Side-chain replacements in a minibinder against a RidA family protein

The target is a RidA family protein from Enterobacterales: MPESNHKVSWVTRGAGLLFTSVGPILPNGTVSTDSIEKQIMLTLSNLKSILEAAGSHCDNILQIVVYLREPGHVRTLDSIYPQYISSPFPNRSTVIVERMVVDDMKIKMVVTALVGDSSV

The starting design is a minibinder of 94 residues: DVRELRLSPEEEAEARRLFERVVSEAPDPRYQNAGSYRLVRAWRSEERGRESYAYAFSNPDASLDLLVEGDTLALFVVRAPPGAAGPLYVEVPR

The predicted pose of the binder on its target:
């Protein structure tokens, strides 16, 4: 993942837990300005990559908070989400917000996971 | 708005041609065995007059989504091969 613009860490750890926030960030470090579908797929793919690089896995996720710009985007997310996040699903809260800090960002996720391996 | 698709043989062949083209550009060769992937899902999404088509491809080691939107093709990792380097994102002109 590219360096954050806001003096924040991509991942932090403590007490057996891993904390991360992910968005639709392109490899060049900029936010995707494309469709909600592309932003969802990019965000979920980034999430998997961040967890795996930290020695964890999507199966280790305990909680996800999802921020979306529009209520209709929830259905789009729910259609794609199960490809990346398997049952049993983590605790999840989905919130509709008027704006995100970056104007073109349509989705952001805040994720708490166990620190551990993906072998189990 | 997302709609599941049932592809004709011609549509599936075209999706596979696009997938094979994009996966050939993956920097880590562990992703590239394109002939080993099978199509497991296809769907269409529409948002504000924009259409996109997405295709999920899988083999024993990896699962990748191809997104076709406007003039671009993008590839996303759903499940990475064991030991594969870094995130995979590939985007090419259609």
């Amino acid at each position: 993942m590219p360096e954050s613009n806001h003096k924040v860490s991509w991942v932090t750890r403590g007490a057996g837990l891993l904390f991360t926030s992910v968005g639709p960030i392109l490899p060049n470090g900029t936010v995707s300005t494309d469709s909600i579908e592309k932003q969802i797929m990019l965000t979920l793919s980034n999430l998997k990559s961040i967890l795996e690089a930290a020695g964890s896995h999507c199966d280790n996720i305990l909680q996800i908070v999802v921020y979306l710009r529009e209520p209709g985007h929830v259905r789009t997310l729910d259609s794609i989400y199960p490809q990346y996040i398997s049952s049993p699903f983590p605790n999840r809260s989905t919130v509709i917000v008027e704006r995100m800090v970056v104007d073109d960002m349509k989705i952001k996720m805040v994720v708490t996971a166990l620190v551990g391996d993906s072998s189990v | 708005d997302v709609r599941e698709l049932r592809l004709s043989p011609e549509e599936e062949a075209e999706a596979r041609r696009l997938f094979e083209r994009v996966v050939s550009e993956a920097p880590d060769p562990r992703y590239q065995n394109a002939g080993s992937y099978r199509l497991v899902r296809a769907w269409r999404s529409e948002e504000r007059g924009r259409e996109s088509y997405a295709y999920a491809f899988s083999n024993p080691d990896a699962s990748l989504d191809l997104l076709v939107e406007g003039d671009t093709l993008a590839l996303f990792v759903v499940r990475a091969p064991p030991g594969a380097a870094g995130p995979l994102y590939v985007e090419v002109p259609r």

The site is mostly helical. One target helix presents Glu37 and Lys38 beside the nonpolar Met41 and Leu42, while another stretch runs from His73 to Tyr84. The binder meets this surface mainly with its strands. Structures and binding effects alike come from structure prediction, so they are plausible estimates rather than measurements. Each variant is built on the running best, initially the starting design.

Predicted binding to the target is examined for p.Glu47Asp + p.Arg48Lys, and the result is a gain over the running best. Binder Asp47 still rests against target Ile36 and hydrogen-bonds to His73, and binder Lys48 keeps the salt bridge to target Glu70. The shorter acid may ease repulsion from Glu70, though neither replacement is tested alone. Both are carried forward.

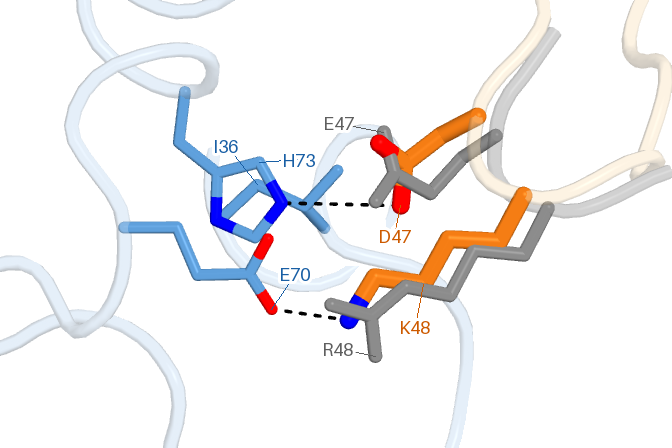
The replacements p.Glu47Asp + p.Arg48Lys, with old side chains gray, new ones orange, and target Ile36, Glu70 and His73 blue. The close-ups each come from a single predicted structure, whose polar contacts are dashed; the description keeps to bonds found in a majority of the models.

The model suggests that p.Glu4Leu + p.Phe76Gln leaves affinity far lower than before. Binder Glu4 only grazes the target, whereas Phe76 lies against target Lys38, Met41 and Leu42. The variant cannot be placed reliably, perhaps because a polar amide covers that largely nonpolar patch poorly.

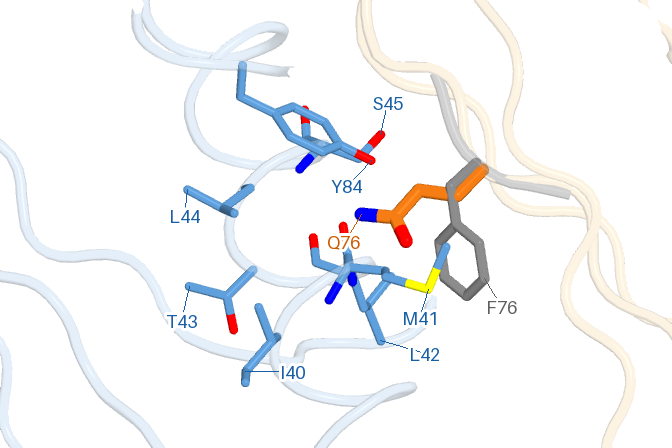
The p.Phe76Gln replacement on the earlier design's pose, near target Met41 and Leu42.

According to the structural model, p.Arg41His + p.Val78His greatly decreases binding. In the running best, binder Arg41 hydrogen-bonds to target Ser79 and Gln83, and binder Val78 sits against target Gln83 and Tyr84. No dependable complex emerges; histidine may be too short at one position or too bulky at the other.

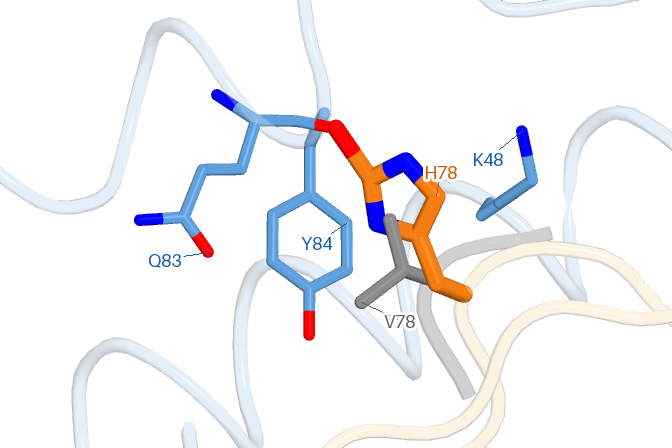
The p.Val78His replacement beside target Lys48, Gln83 and Tyr84.

For the binder carrying p.Val2Met + p.Ser45Arg, predicted association is strongly disfavored relative to the running best. Binder Val2 normally meets target Thr76 and Ser79, and binder Ser45 hydrogen-bonds to target Glu37. The new contacts are uncertain, but crowding by longer side chains could outweigh any attraction between arginine and glutamate.

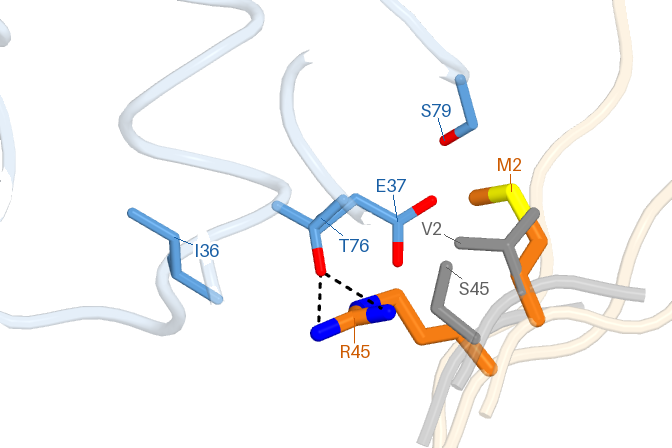
The replacements p.Val2Met + p.Ser45Arg with target Ile36, Glu37, Thr76 and Ser79.

In simulations of the complex, p.Asp65Leu + p.Leu88Ser binds much less favorably than the running best. Binder Asp65 touches target Met41 and hydrogen-bonds to Gln83, a bond that a leucine side chain cannot make. Binder Leu88 hardly reaches the target, but with no trustworthy pose for the variant, either replacement could be responsible.

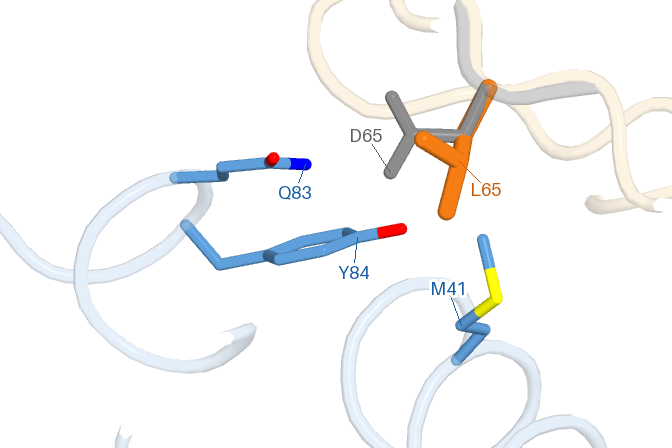
The p.Asp65Leu replacement on the earlier design's pose, with target Met41, Gln83 and Tyr84.

When binding is computed for p.Arg41Gln + p.Ser45His, the result is a large loss relative to the running best. Binder Gln41 gives up arginine's hydrogen bonds to target Ser79 and Gln83. Binder His45 leans on target Glu37 and Thr76 but lacks serine's hydrogen bond to Glu37. Contacts gained elsewhere, from binder Val2 to target Arg75 and binder Pro87 to target Ser49, apparently do not compensate.

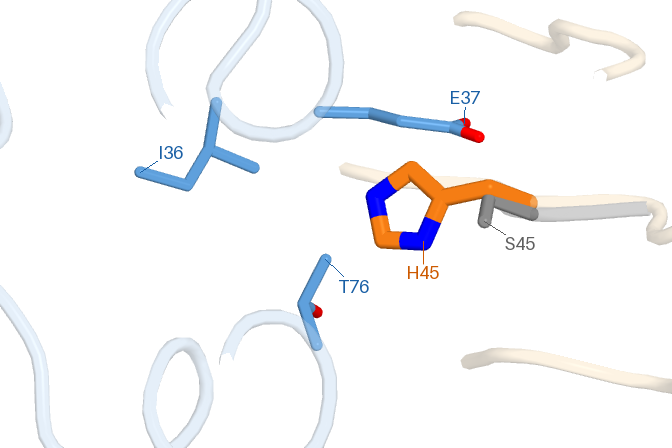
The p.Ser45His replacement beside target Ile36, Glu37 and Thr76.

The model suggests that p.Leu67Phe + p.Glu69Asp leaves affinity much lower than before. Binder Phe67 covers target Glu37, Lys38 and Met41 as leucine does, while binder Asp69 loses the hydrogen bond to target Ser35. The shorter acid probably cannot reach, although the larger ring may also fit less well.

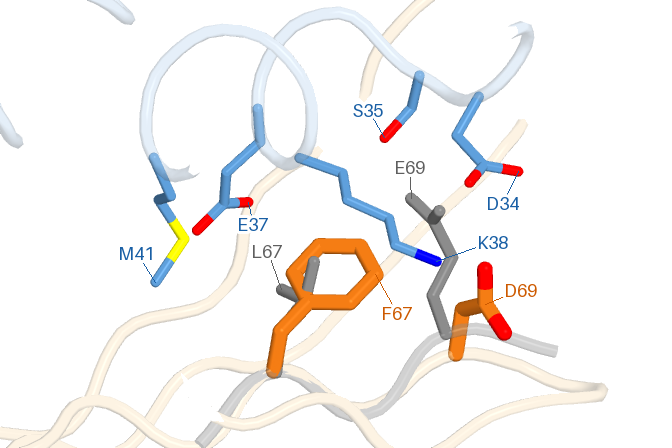
The replacements p.Leu67Phe + p.Glu69Asp with target Ser35, Glu37, Lys38 and Met41.

According to the structural model, p.Val78Ala + p.Gly86Pro increases binding. Binder Ala78 stays against target Gln83 and Tyr84 and regains a backbone hydrogen bond to target Lys48 seen in the starting design. Binder Pro86 just brushes target Ser49, where glycine has no lasting contact. Elsewhere, binder Arg50 gains a hydrogen bond to the backbone of target Thr33, and binder Asp65 gains one to target Tyr84. A smaller side chain and a stiffer loop may together improve the seating. Both replacements join the running best.

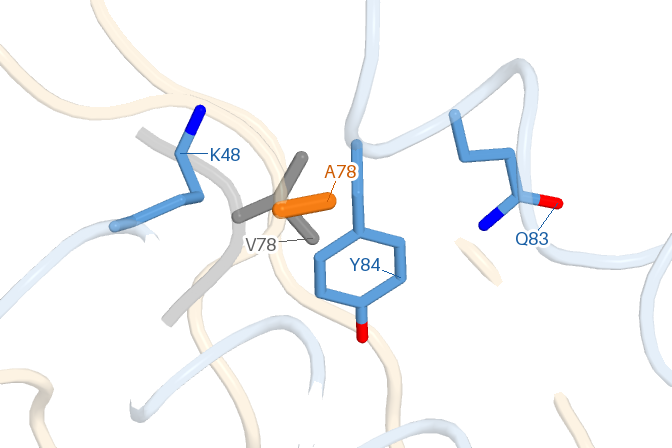
The p.Val78Ala replacement beside target Lys48, Gln83 and Tyr84.

For the binder carrying p.Val77Pro + p.Pro87Lys, modelled association is heavily disfavored relative to the running best. Binder Val77 only skims the target, but it lies in a strand, where proline removes a backbone hydrogen-bond donor. Binder Pro87 nestles against target Ser45 and Ser49. Disturbing either could explain why the variant finds no convincing position.

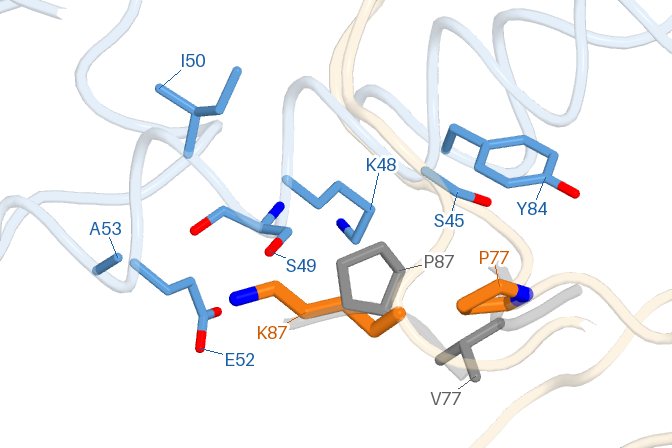
The replacements p.Val77Pro + p.Pro87Lys on the earlier design's pose, near target Ser45, Lys48 and Ser49.

In simulations, p.Ser45Thr + p.Val77Pro binds far less favorably than the running best. Its placement is unresolved. Threonine could in principle keep the hydrogen bond from binder Ser45 to target Glu37, so the cost may lie in its extra methyl group, in the strand proline, or in both.

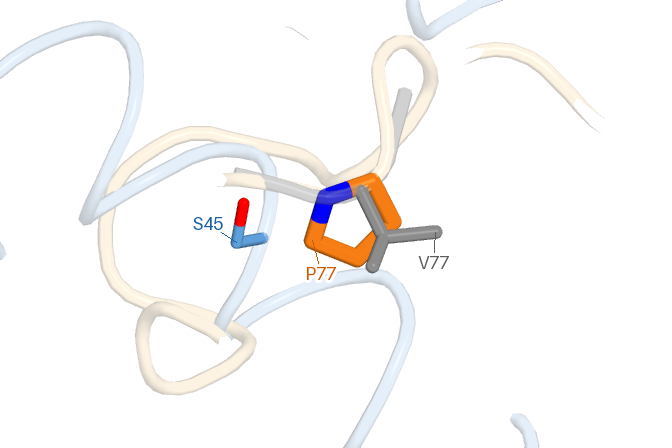
The p.Val77Pro replacement on the earlier design's pose, beside target Ser45.

Predicted binding is examined for p.Val40Thr + p.Val77Pro, and the result is a loss relative to the running best. Binder position 40 has no stable target contact before or after, and Pro77 skims target Ser45, Lys48 and Tyr84 as valine does. Binder Pro87 even gains contact with target Lys48. The contacts do not explain the loss, but proline at 77 can evidently leave the modelled complex in place.

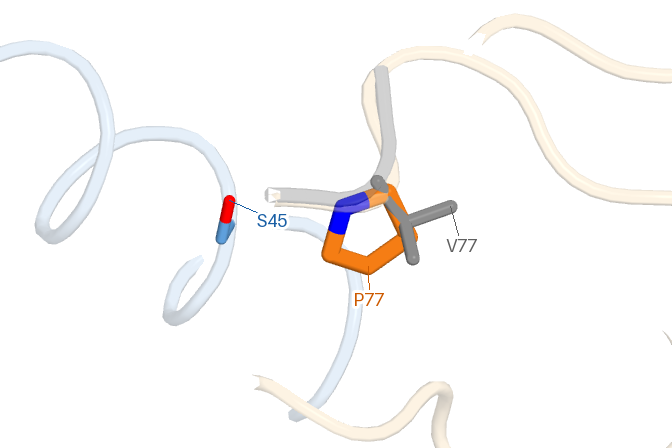
The p.Val77Pro replacement beside target Ser45.

The model suggests that p.Ser52Arg + p.Pro87Ala leaves affinity far lower than before. Binder Arg52 trades serine's hydrogen bond to target Glu37 for a salt bridge, while binder Ala87 scarcely reaches target Ser45 and Ser49, against which proline rests. Binder Asp47 also loses target Ile36, and binder Arg50 loses target Thr33. The salt bridge may come at the expense of the surrounding fit.

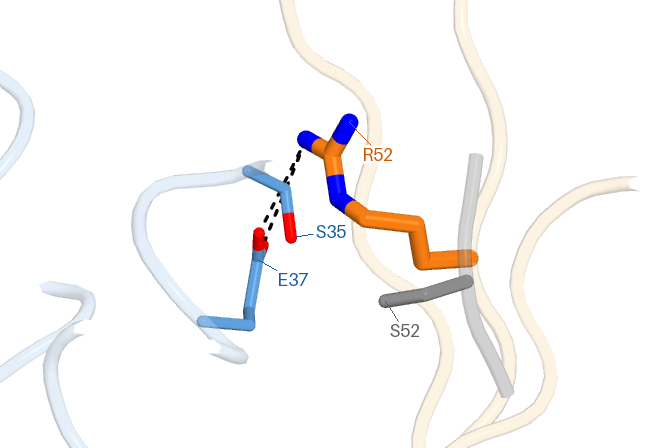
The p.Ser52Arg replacement with target Ser35 and Glu37.

According to the structural model, p.Asp47Pro + p.Ala74Gly sharply decreases binding. Proline cannot reproduce the hydrogen bond from binder Asp47 to target His73, while binder Ala74 has only a glancing contact with target Lys38 to lose. Proline and glycine both tend to weaken strands, which may also explain the lack of a reliable pose.

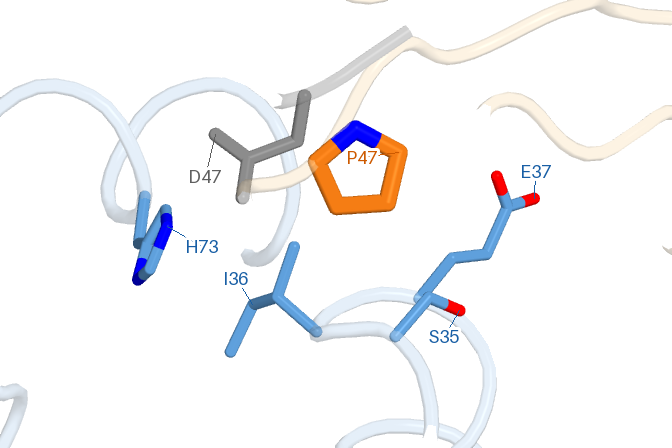
The p.Asp47Pro replacement on the earlier design's pose, near target Ile36 and His73.

For the binder carrying p.Leu67Ala + p.Pro87Lys, predicted association is strongly disfavored relative to the running best. Alanine is probably too small to span target Glu37, Lys38 and Met41 as binder Leu67 does, and the binder's loop again loses Pro87. The bound arrangement is uncertain, and the two effects cannot be separated.

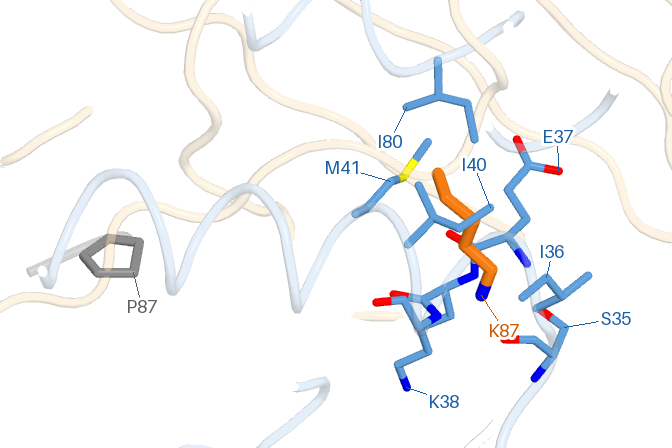
The p.Pro87Lys replacement on the earlier design's pose, with target Glu37, Lys38 and Met41 among the residues drawn.

In simulations, p.Asp1Leu + p.Arg41Glu binds much less favorably than the running best. Binder Leu1 forfeits the salt bridge to target Arg75, and binder Glu41 makes none of arginine's hydrogen bonds to target Ser79 and Gln83. Binder Trp43 also loses its bond to target Glu37. Together, these polar losses plausibly account for the decline.

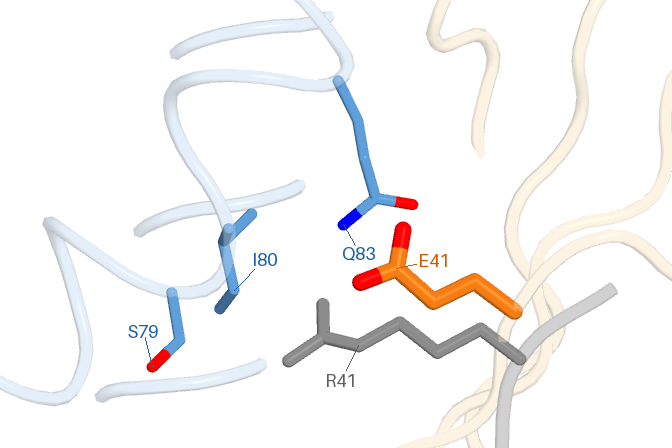
The p.Arg41Glu replacement beside target Ser79, Ile80 and Gln83.

When binding is computed for p.Leu67Met + p.Ala84Ser, the result is a loss relative to the running best. Binder Met67 retains leucine's contacts with target Glu37, Lys38 and Met41, and binder position 84 grazes target Glu52 either way. The contacts offer no explanation, though leucine's branched shape may fit better.

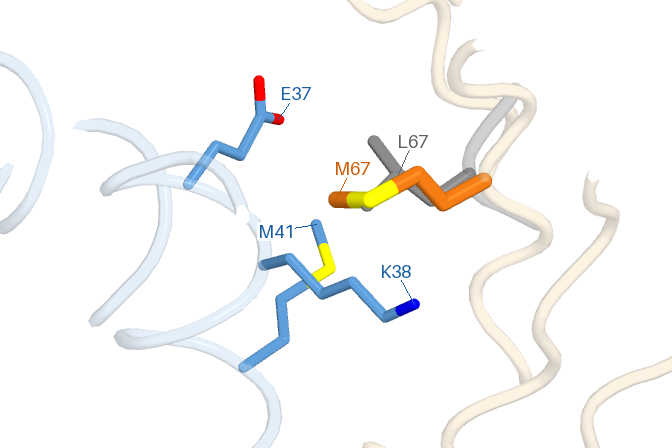
The p.Leu67Met replacement with target Glu37, Lys38 and Met41.

The model suggests that p.Arg50Tyr + p.Glu91Asp leaves affinity far lower than before. Binder Arg50 hydrogen-bonds to the backbone of target Thr33 and Asp34, and binder Glu91 forms a salt bridge with target Lys38. The variant has no well-defined pose; tyrosine may not reproduce those bonds, and aspartate may fall short of the lysine.

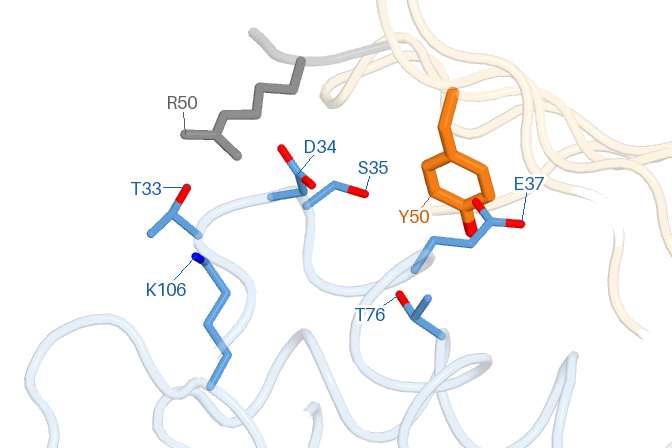
The p.Arg50Tyr replacement on the earlier design's pose, near target Thr33, Asp34 and Lys106.

According to the structural model, p.Arg50Glu + p.Asp65Met greatly decreases binding. Binder Arg50 lies near target Lys106, so reversing its charge could relieve repulsion, but glutamate cannot donate hydrogen bonds to the target backbone. Methionine likewise lacks the oxygens with which binder Asp65 engages target Gln83 and Tyr84. These losses may be why no credible complex appears.

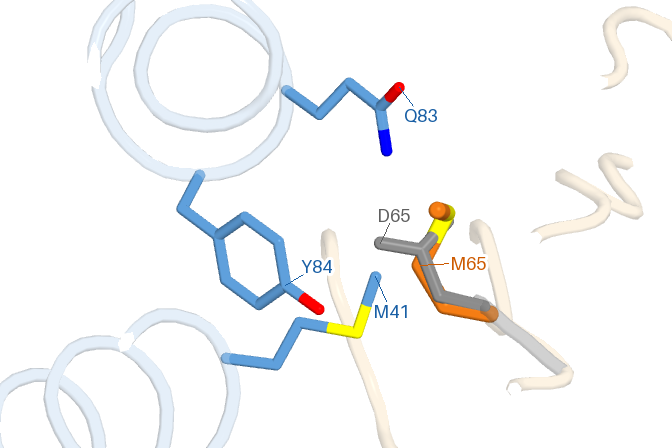
The p.Asp65Met replacement on the earlier design's pose, with target Met41, Gln83 and Tyr84.

The overall best design carries p.Glu47Asp + p.Arg48Lys + p.Val78Ala + p.Gly86Pro. It is predicted to bind far better than the starting design, and its interface is modelled with confidence.

Its sequence is: DVRELRLSPEEEAEARRLFERVVSEAPDPRYQNAGSYRLVRAWRSEDKGRESYAYAFSNPDASLDLLVEGDTLALFVARAPPGAAPPLYVEVPR

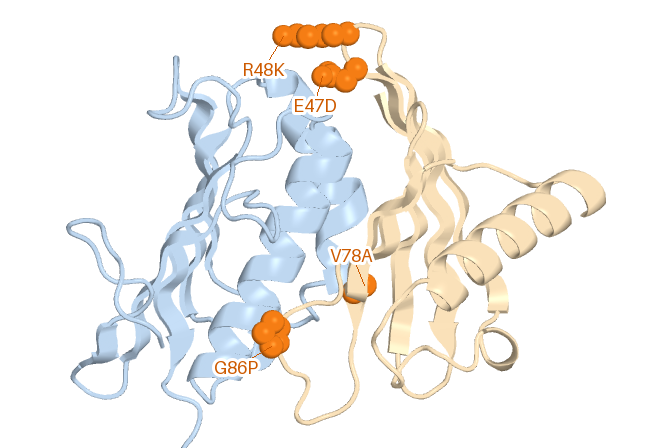
The final complex, with the target pale blue, the binder pale orange, and side chains that differ from the start as orange spheres.

The predictions favor a nonpolar center on the binder: Leu67 and Phe76 over target Met41, and Tyr89 against target Leu26, Pro27, Lys38 and Leu42. Beside it, they favor small hydroxyl side chains at binder positions 45 and 52, which join Trp43 in hydrogen-bonding to target Glu37. Long donors suit binder positions 41 and 50, where arginines reach target Ser79 and Gln83 and the backbone of Thr33 and Asp34. Acids suit binder positions 1, 65, 69 and 91, facing target Arg75, Gln83 with Tyr84, Ser35 and Lys38, respectively. Binder Pro87 supplies a compact ring against target Ser45 and Ser49.

The predicted gains come from modest changes in the binder, Asp47 with Lys48 and Ala78 with Pro86, and the evidence applies to pairs rather than single replacements. With the same caution, the predictions favor avoiding bulky side chains around target Glu37, proline within the binder's strands, smaller or more polar residues in the nonpolar center, and charge reversals that sacrifice existing hydrogen bonds.